The target is a TfoX N-terminal domain-containing protein from Flavobacteriales.

Target sequence: MPFDTVLAERIRNSLQAFPGPIRNDMSEKRMFGGLAFLLRGKMTVGVIGKEMVVRIVGEKMEGILGMEGVRPMDFNKKPMKEFVFVSSEAMEHEEELSGWISLGIEHARRTLNL

Starting nanobody, numbered sequentially along the chain: QVQLVESGGGLVQAGGSLRLSCAASGRISSRYSIGWFRQAQGKEREFVATIYLSRGWKYYTNSVKGRFTISRDDATNTVYLQMNSLKPEDTAIYYCAAAPGFRFLFSRSSSGADYWGQGTQVTVSS

Predicted structure:
């Protein structure tokens, strides 16, 4: 498996506490190297290896990248805007995990004008 | 059962300083954030600053960056907001709130807070 299925299940379980419109519109898609969680087709969070990928609204990126356990997502040494990797240590607690998921959902909701 | 109590508000001249305190009457889990919010007369309550107790992550709204500093004293279970270079537009009732996780970093509203203080008035005269 190119992604941690335990982390994926943690995300599924955390999503059960989110409002019905959000929860009911979430889908999963296997992608290169991982699993993506999509809100009406827009990526929110994903799992690659044992790390979570989170899509962050641009205005929050500078503050988020200053957090320990967070690093920018690169593709062929090119920074991918509005994406970060979150280490397992930075989401050890369930309230941390739900916070990261909320940030990814915020990005998708803004993209969808919700 | 936790109660939050703000103190340290008052009247100050523009350019002056105040230090607000948010004291908890009971134990608040380190998995909580403490946030400061303010509400000026006739306006909606707005986010000011937060600290996530577990990791010390801090965030400030843009209008207070460089002027306000949030900190905590674990020994006294108290969070402080040091407010320097105060301006008349900082005049408001200041509230502290507590919410699980780092919710205040990603929330524009104060919804989801488990605990609120009653507020302390800050008035900055010109």
């Amino acid at each position: 498996m190119p992604f941690d299925t335990v982390l994926a299940e943690r995300i599924r379980n955390s999503l059960q506490a989110f409002p019905g419109p959000i929860r009911n519109d979430m889908s999963e898609k296997r992608m290169f190297g991982g699993l993506a969680f999509l809100l009406r087709g827009k990526m929110t969070v994903g799992v690659i290896g044992k790390e979570m990928v989170v899509r962050i609204v641009g205005e929050k990126m500078e503050g988020i990248l200053g957090m320990e356990g967070v690093r920018p997502m690169d593709f062929n040494k090119k920074p991918m805007k509005e994406f970060v990797f979150v280490s397992s240590e930075a989401m050890e607690h369930e309230e941390e995990l739900s916070g990261w998921i909320s940030l990814g959902i915020e990005h998708a909701r803004r993209t969808l004008n919700l | 059962q936790v109660q939050l109590v703000e103190s340290g508000g008052g009247l100050v001249q523009a350019g002056g300083s105040l230090r607000l305190s948010c004291a908890a009457s009971g134990r608040i889990s380190s998995r909580y954030s403490i946030g400061w919010f303010r509400q000026a007369q006739g306006k909606e309550r707005e986010f000011v600053a937060t600290i996530y107790l577990s990791r010390g992550w801090k965030y400030y709204t843009n209008s207070v960056k460089g002027r306000f500093t949030i900190s905590r004293d674990d020994a006294t279970n108290t969070v402080y907001l040091q407010m320097n270079s105060l301006k008349p537009e900082d005049t408001a009732i200041y509230y502290c709130a507590a919410a699980p996780g780092f919710r205040f970093l990603f929330s524009r509203s104060s919804s989801g807070a488990d605990y609120w203080g009653q507020g302390t008035q800050v008035t900055v005269s010109s």

All structures and outcomes here are computed, and none rests on measurement.

## Variant 1: F102W

The binder's Phe102, in CDR3, packs against Glu96, Gly99, Trp100 and Leu103 on a target helix. With F102W introduced, predicted affinity holds steady. The tryptophan keeps only Trp100 of those partners and adds Met67, apparently an even trade. The starting nanobody remains the working design.

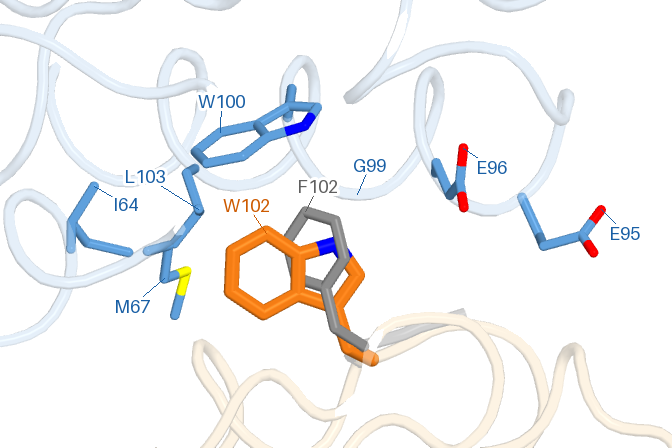
F102W, old side chain in gray and new in orange, with target residues including Met67, Glu96 and Trp100 in blue. Throughout, dashed lines are the polar contacts of just the one model drawn; the description keeps to bonds found in a majority of the models.

## Variant 2: S54R

Ser54, in CDR2, only grazes the target's His93 and Glu96. The predicted outcome of S54R for target engagement is an improvement. The arginine packs on His93 and forms a salt bridge with Glu95, while the binder's Arg31 gives up both partners. A long, positive side chain probably suits this acidic patch. S54R joins the working design.

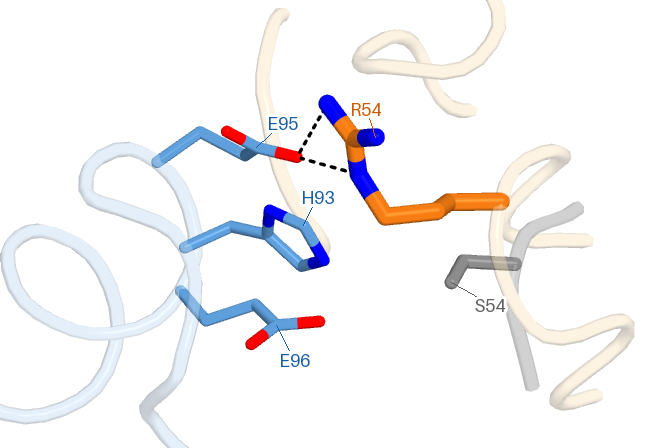
S54R with the target's His93, Glu95 and Glu96.

## Variant 3: F102D

F102D replaces the ring lying against the target's Glu96, Gly99 and Trp100. The computed call on binding is strongly unfavorable, and no reliable pose emerges. Aspartate likely removes hydrophobic packing while setting a negative charge beside Glu96.

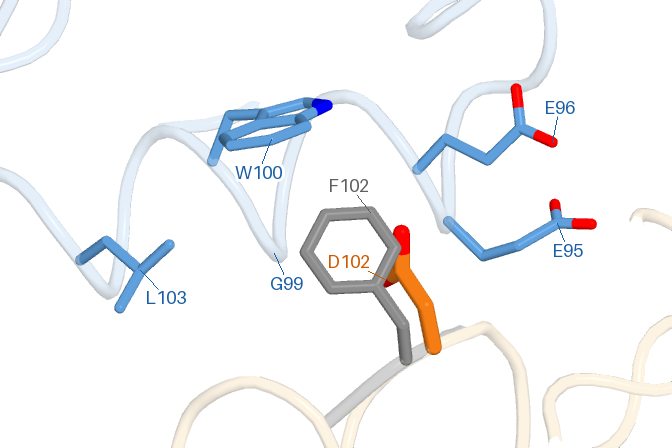
F102D with the target's Glu96, Gly99 and Trp100.

## Variant 4: R31N/Y59P/F102W

Arg31, in CDR1, packs on the target's Glu95, Tyr59 in CDR2 on Gly63, and Phe102 on Glu96, Gly99 and Trp100. R31N/Y59P/F102W is predicted to bind less well than the working design. Asn31 still touches Glu95 and Trp102 spreads across a hydrophobic patch, but Pro59 makes no lasting contact. F102W alone was neutral earlier, which casts suspicion on the other edits.

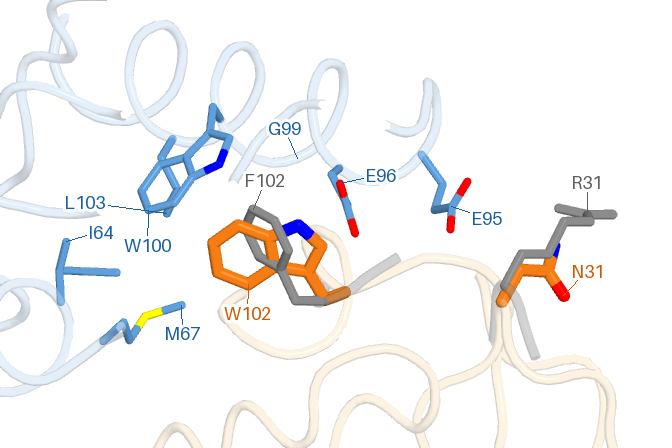
F102W and R31N with the target's Met67, Glu95, Trp100 and Leu103.

## Variant 5: W57I

Trp57, in CDR2, rests on the target's Met67 and Ala90. Relative to the working design, W57I makes a much poorer binder in the model. Isoleucine reaches only Met67, and the binder's Leu105 loses hold of that residue. The broad indole ring seems to span a surface that a small branched side chain cannot.

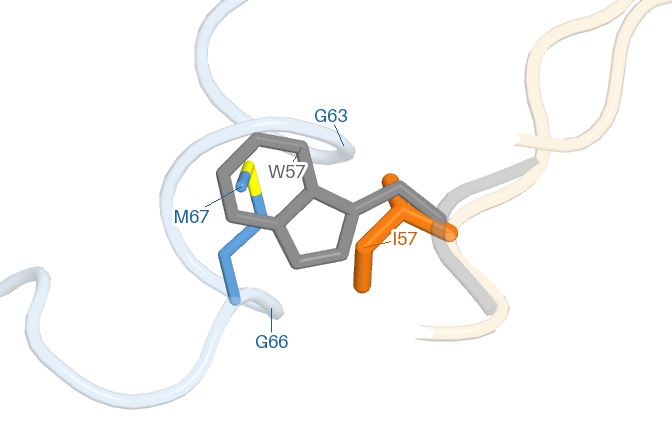
W57I, the old binder laid onto the new pose, with the target's Gly63, Gly66 and Met67.

## Variant 6: Y52E

Tyr52, in CDR2, hydrogen-bonds to the target's Glu95 and Glu96 and packs on the latter. Computed against the working design, Y52E is strongly negative for binding. The complex cannot be modelled with confidence, plausibly because a carboxylate now faces two others where a hydrogen-bond donor used to be.

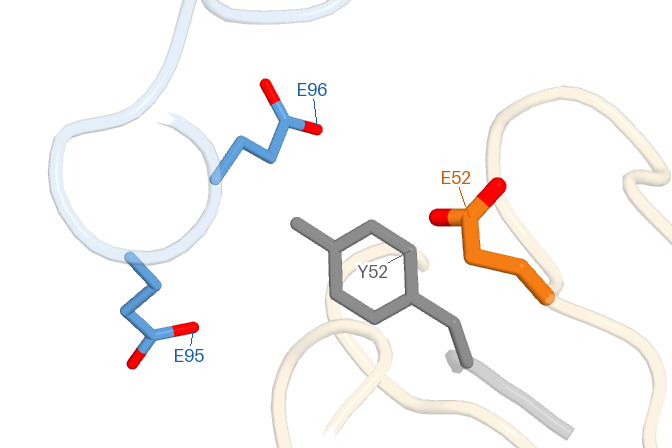
Y52E with the target's Glu95 and Glu96.

## Variant 7: Y52H

Y52H swaps the same tyrosine, partner to the target's Glu95 and Glu96, for a smaller ring. With it introduced, predicted affinity falls sharply, and the pose is again uncertain. Histidine can donate a hydrogen bond but is shorter, so the reach of the tyrosine hydroxyl probably matters.

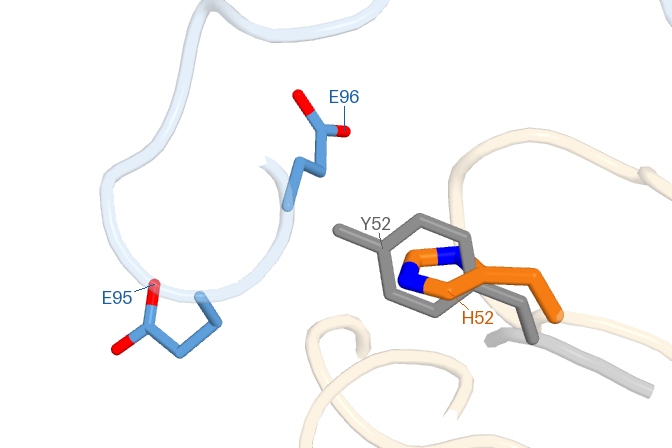
Y52H with the target's Glu95 and Glu96.

## Variant 8: R55M

Arg55, in CDR2, forms salt bridges with the target's Glu92 and Glu96 and hydrogen-bonds to the Glu89 backbone. The predicted outcome of R55M is a large improvement. Methionine packs on Glu89, while the binder's Arg54 leaves Glu95 and takes over the backbone bond, and Arg31 regains His93. The adjacent arginines may have been competing for one acidic site. R55M is carried forward.

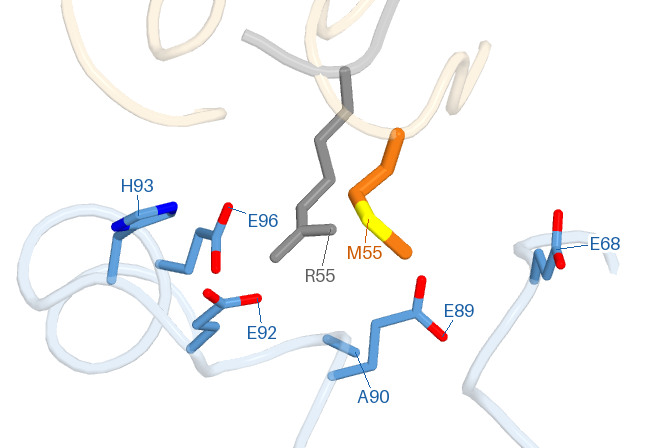
R55M with the target's Glu89, Ala90, Glu92 and Glu96.

## Variant 9: Y59P

Tyr59 now lies against the target's Lys60 and Gly63. For Y59P alone, the computed call is unfavorable. Proline keeps neither contact, and its rigid ring and missing amide hydrogen may also disturb the binder's strand.

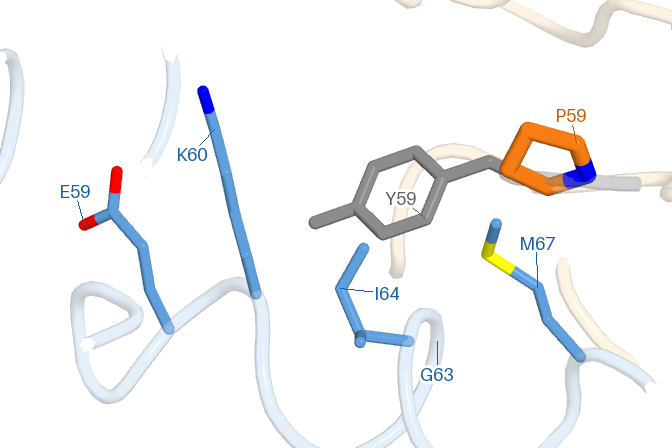
Y59P with the target's Lys60, Gly63 and Ile64.

## Variant 10: W57Y/F102Y/F106I

Trp57 packs on the target's Met67, Ala90 and Trp100 and hydrogen-bonds to the Glu68 backbone. Phe102 covers Glu96, Gly99 and Trp100, and Phe106, in CDR3, covers Gly99, Ser102 and Leu103. W57Y/F102Y/F106I likely binds far less well than the working design, according to the model. Tyr102 and Ile106 keep their packing and add hydrogen bonds, whereas Tyr57 retains only Met67. That resembles W57I, though no edit is isolated here.

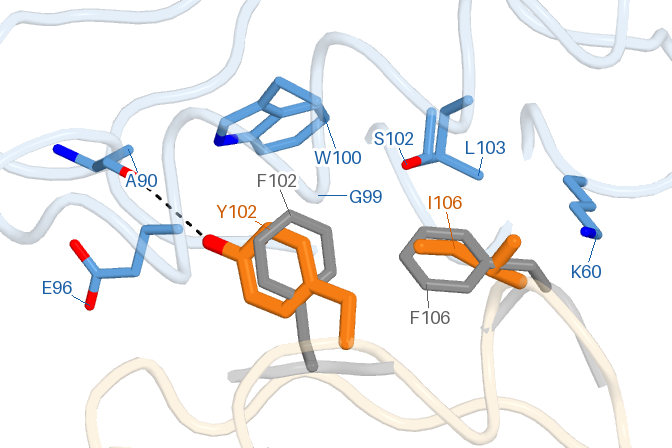
F102Y and F106I with the target's Lys60, Ala90, Gly99, Trp100 and Leu103.

## Variant 11: Y52H

Y52H returns in a design that carries Met55, where Tyr52 hydrogen-bonds to and packs on the target's Glu96 alone. Relative to the working design, it makes a far weaker predicted binder, with no dependable pose. The rearranged CDR2 contacts apparently leave the tyrosine just as necessary.

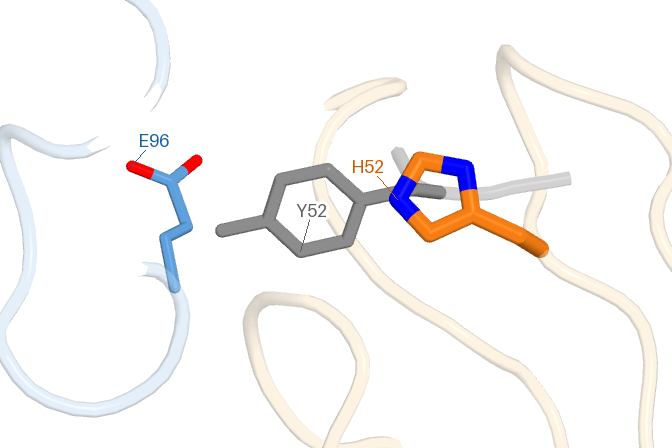
Y52H with the target's Glu96.

## Variant 12: R54F

Arg54 now forms salt bridges with the target's Glu92 and Glu96, hydrogen-bonds to the Glu89 backbone and packs on His93. Computed against the working design, R54F is strongly negative for binding. Phenylalanine keeps only His93, and the binder's Met55 loses Glu89. Bulk seems no substitute for charge and hydrogen bonding here.

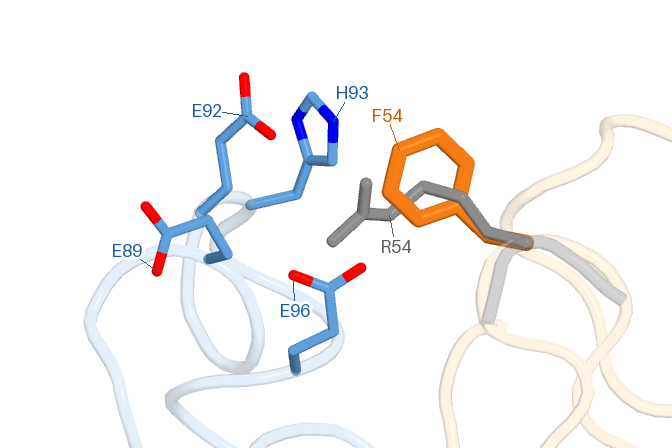
R54F with the target's Glu89, Glu92, His93 and Glu96.

## Variant 13: Y59E

Y59E replaces the tyrosine resting on the target's Lys60 and Gly63. With it introduced, predicted affinity is about unchanged, and the working design stays as it is. Like proline, glutamate makes no stable contact, so the cost of Y59P more likely came from the backbone than from lost packing.

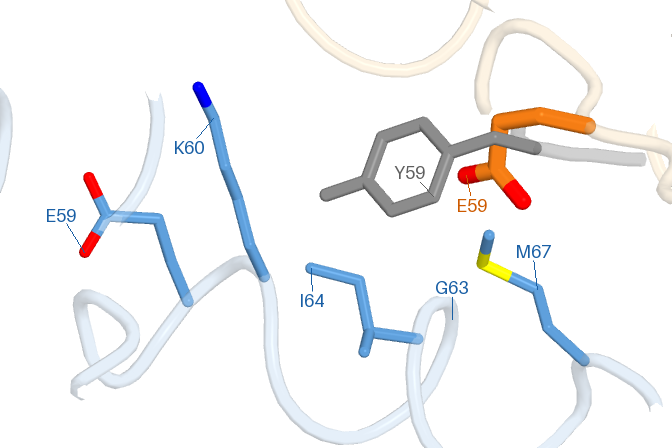
Y59E with the target's Glu59, Lys60 and Gly63.

## Variant 14: F106V

Phe106 packs on the target's Gly99, Ser102 and Leu103. The predicted outcome of F106V is an improvement. Valine keeps Gly99 and Leu103, and its backbone hydrogen-bonds to Lys60. The binder's Leu105 also gains Leu103, and Met55 gains Ala90. A smaller side chain may let the loop settle closer to the helix. F106V enters the working design.

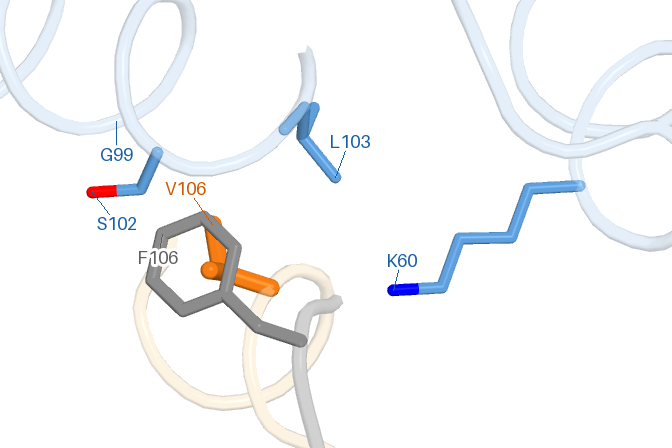
F106V with the target's Lys60, Gly99, Ser102 and Leu103.

## Variant 15: L105I

Leu105, in CDR3, packs on the target's Ile64, Met67 and Leu103, and its backbone hydrogen-bonds to Lys60. The computed call on L105I is neutral, and it is not adopted. Isoleucine holds only Met67, which the binder's Phe102 now also touches. The contacts do not explain why the losses cost so little.

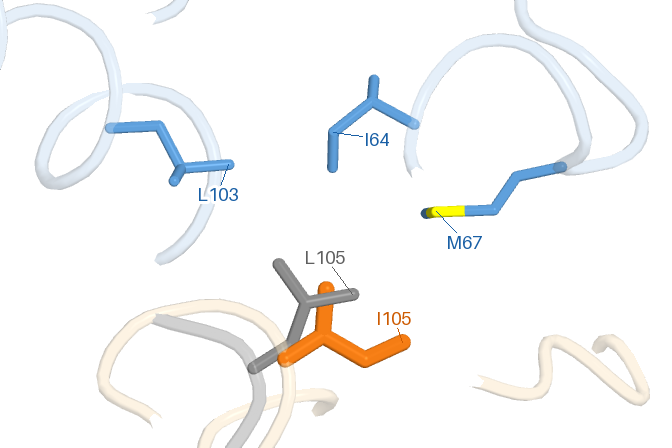
L105I with the target's Ile64, Met67 and Leu103.

## Variant 16: Y52K/W57V/F102L

Tyr52 engages the target's Glu96, Trp57 spans Met67, Glu68, Ala90 and Trp100, and Phe102 covers Glu96, Gly99 and Trp100. Y52K/W57V/F102L is expected to bind far less well than the working design. Lys52 forms a salt bridge with Glu96, but Val57 touches only Gly63 and Met67, and Leu102 loses Glu96. The new charge pair probably cannot make up for removing the three aromatic rings.

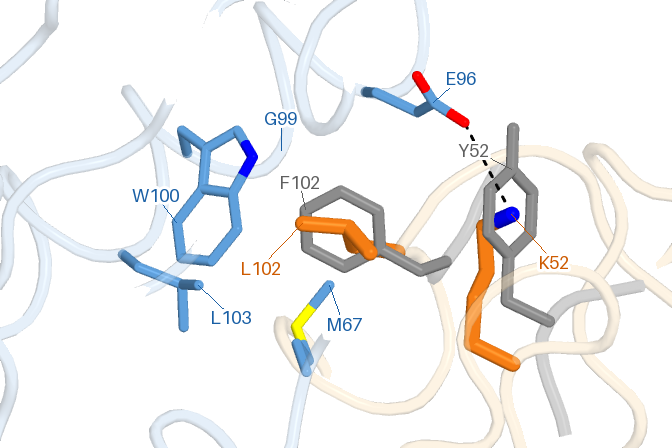
F102L and Y52K with the target's Met67, Glu96, Gly99 and Trp100.

## Variant 17: R103Y/L105I/R108T

In CDR3, Arg103 has no regular target partner, and Leu105 touches the target's Lys60, Ile64, Met67 and Leu103. The binder's Arg108 sits near the like charges of the target's Lys60 and Arg110. Relative to the working design, R103Y/L105I/R108T makes a better predicted binder. Ile105 keeps all but Leu103, while Tyr103 and Thr108 make no persistent contact. Since L105I alone was neutral, relief of repulsion is a plausible cause, though neither arginine edit is isolated. All three edits are kept.

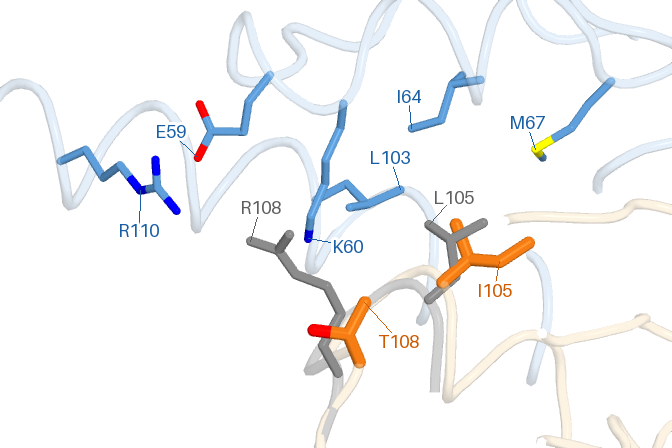
L105I and R108T with the target's Lys60, Ile64, Met67 and Arg110.

## Variant 18: Y52W/F102V/I105T

Tyr52 hydrogen-bonds to the target's Glu96, Phe102 packs on Glu96, Gly99, Trp100 and Leu103, and Ile105 contacts Lys60, Ile64 and Met67. Computed against the working design, Y52W/F102V/I105T is strongly negative for binding and yields no trustworthy pose. Losing the hydroxyl and shrinking two hydrophobic side chains could each contribute.

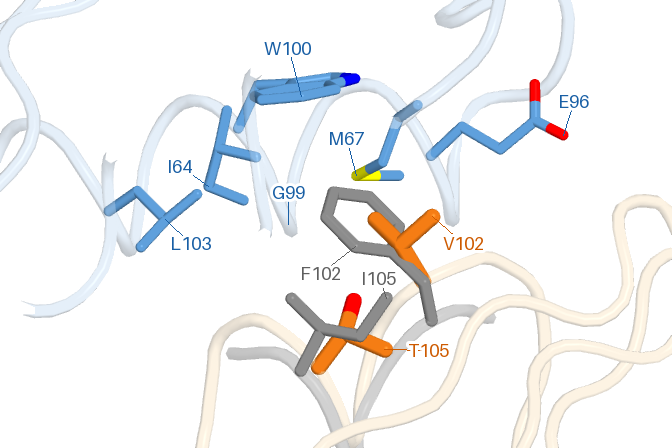
F102V and I105T with the target's Ile64, Met67, Trp100 and Leu103.

## What the predictions favor

The best design is variant 17, which carries S54R/R55M/R103Y/L105I/F106V/R108T. Its interface is modelled with confidence, and it is predicted to bind far better than the starting nanobody.

Final sequence: QVQLVESGGGLVQAGGSLRLSCAASGRISSRYSIGWFRQAQGKEREFVATIYLRMGWKYYTNSVKGRFTISRDDATNTVYLQMNSLKPEDTAIYYCAAAPGFYFIVSTSSSGADYWGQGTQVTVSS

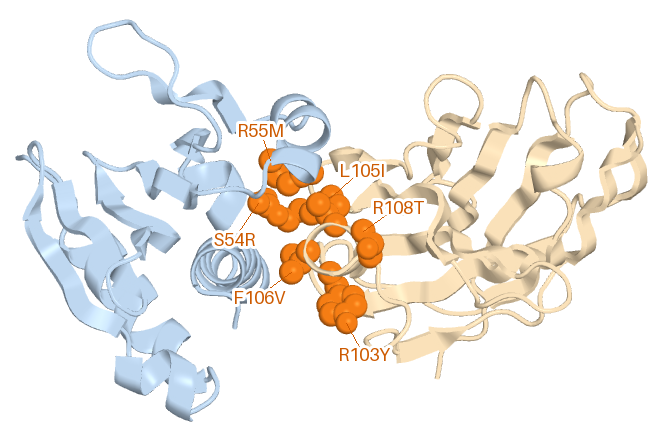
The final complex, target in pale blue and binder in pale orange, with side chains that differ from the start as orange spheres.

At the target's acidic patch around Glu92, Glu95 and Glu96, the predictions favor well-placed donors and positive charges: the binder's Tyr52 and Arg54, with Arg31 alongside. A neutral methionine at binder position 55 does better than another arginine.

On the target's hydrophobic surface around Ile64, Met67, Trp100 and Leu103, they favor tryptophan at binder position 57, phenylalanine or tryptophan at 102, leucine or isoleucine at 105, and a compact valine at 106. The backbone at 105 and 106 hydrogen-bonds to the target's Lys60.

The predictions argue against replacing the binder's Tyr52, shrinking Trp57, putting phenylalanine at 54, an acid at 102 or proline at 59. Less certainly, they also discourage positive charge at binder position 108, near the target's Lys60 and Arg110.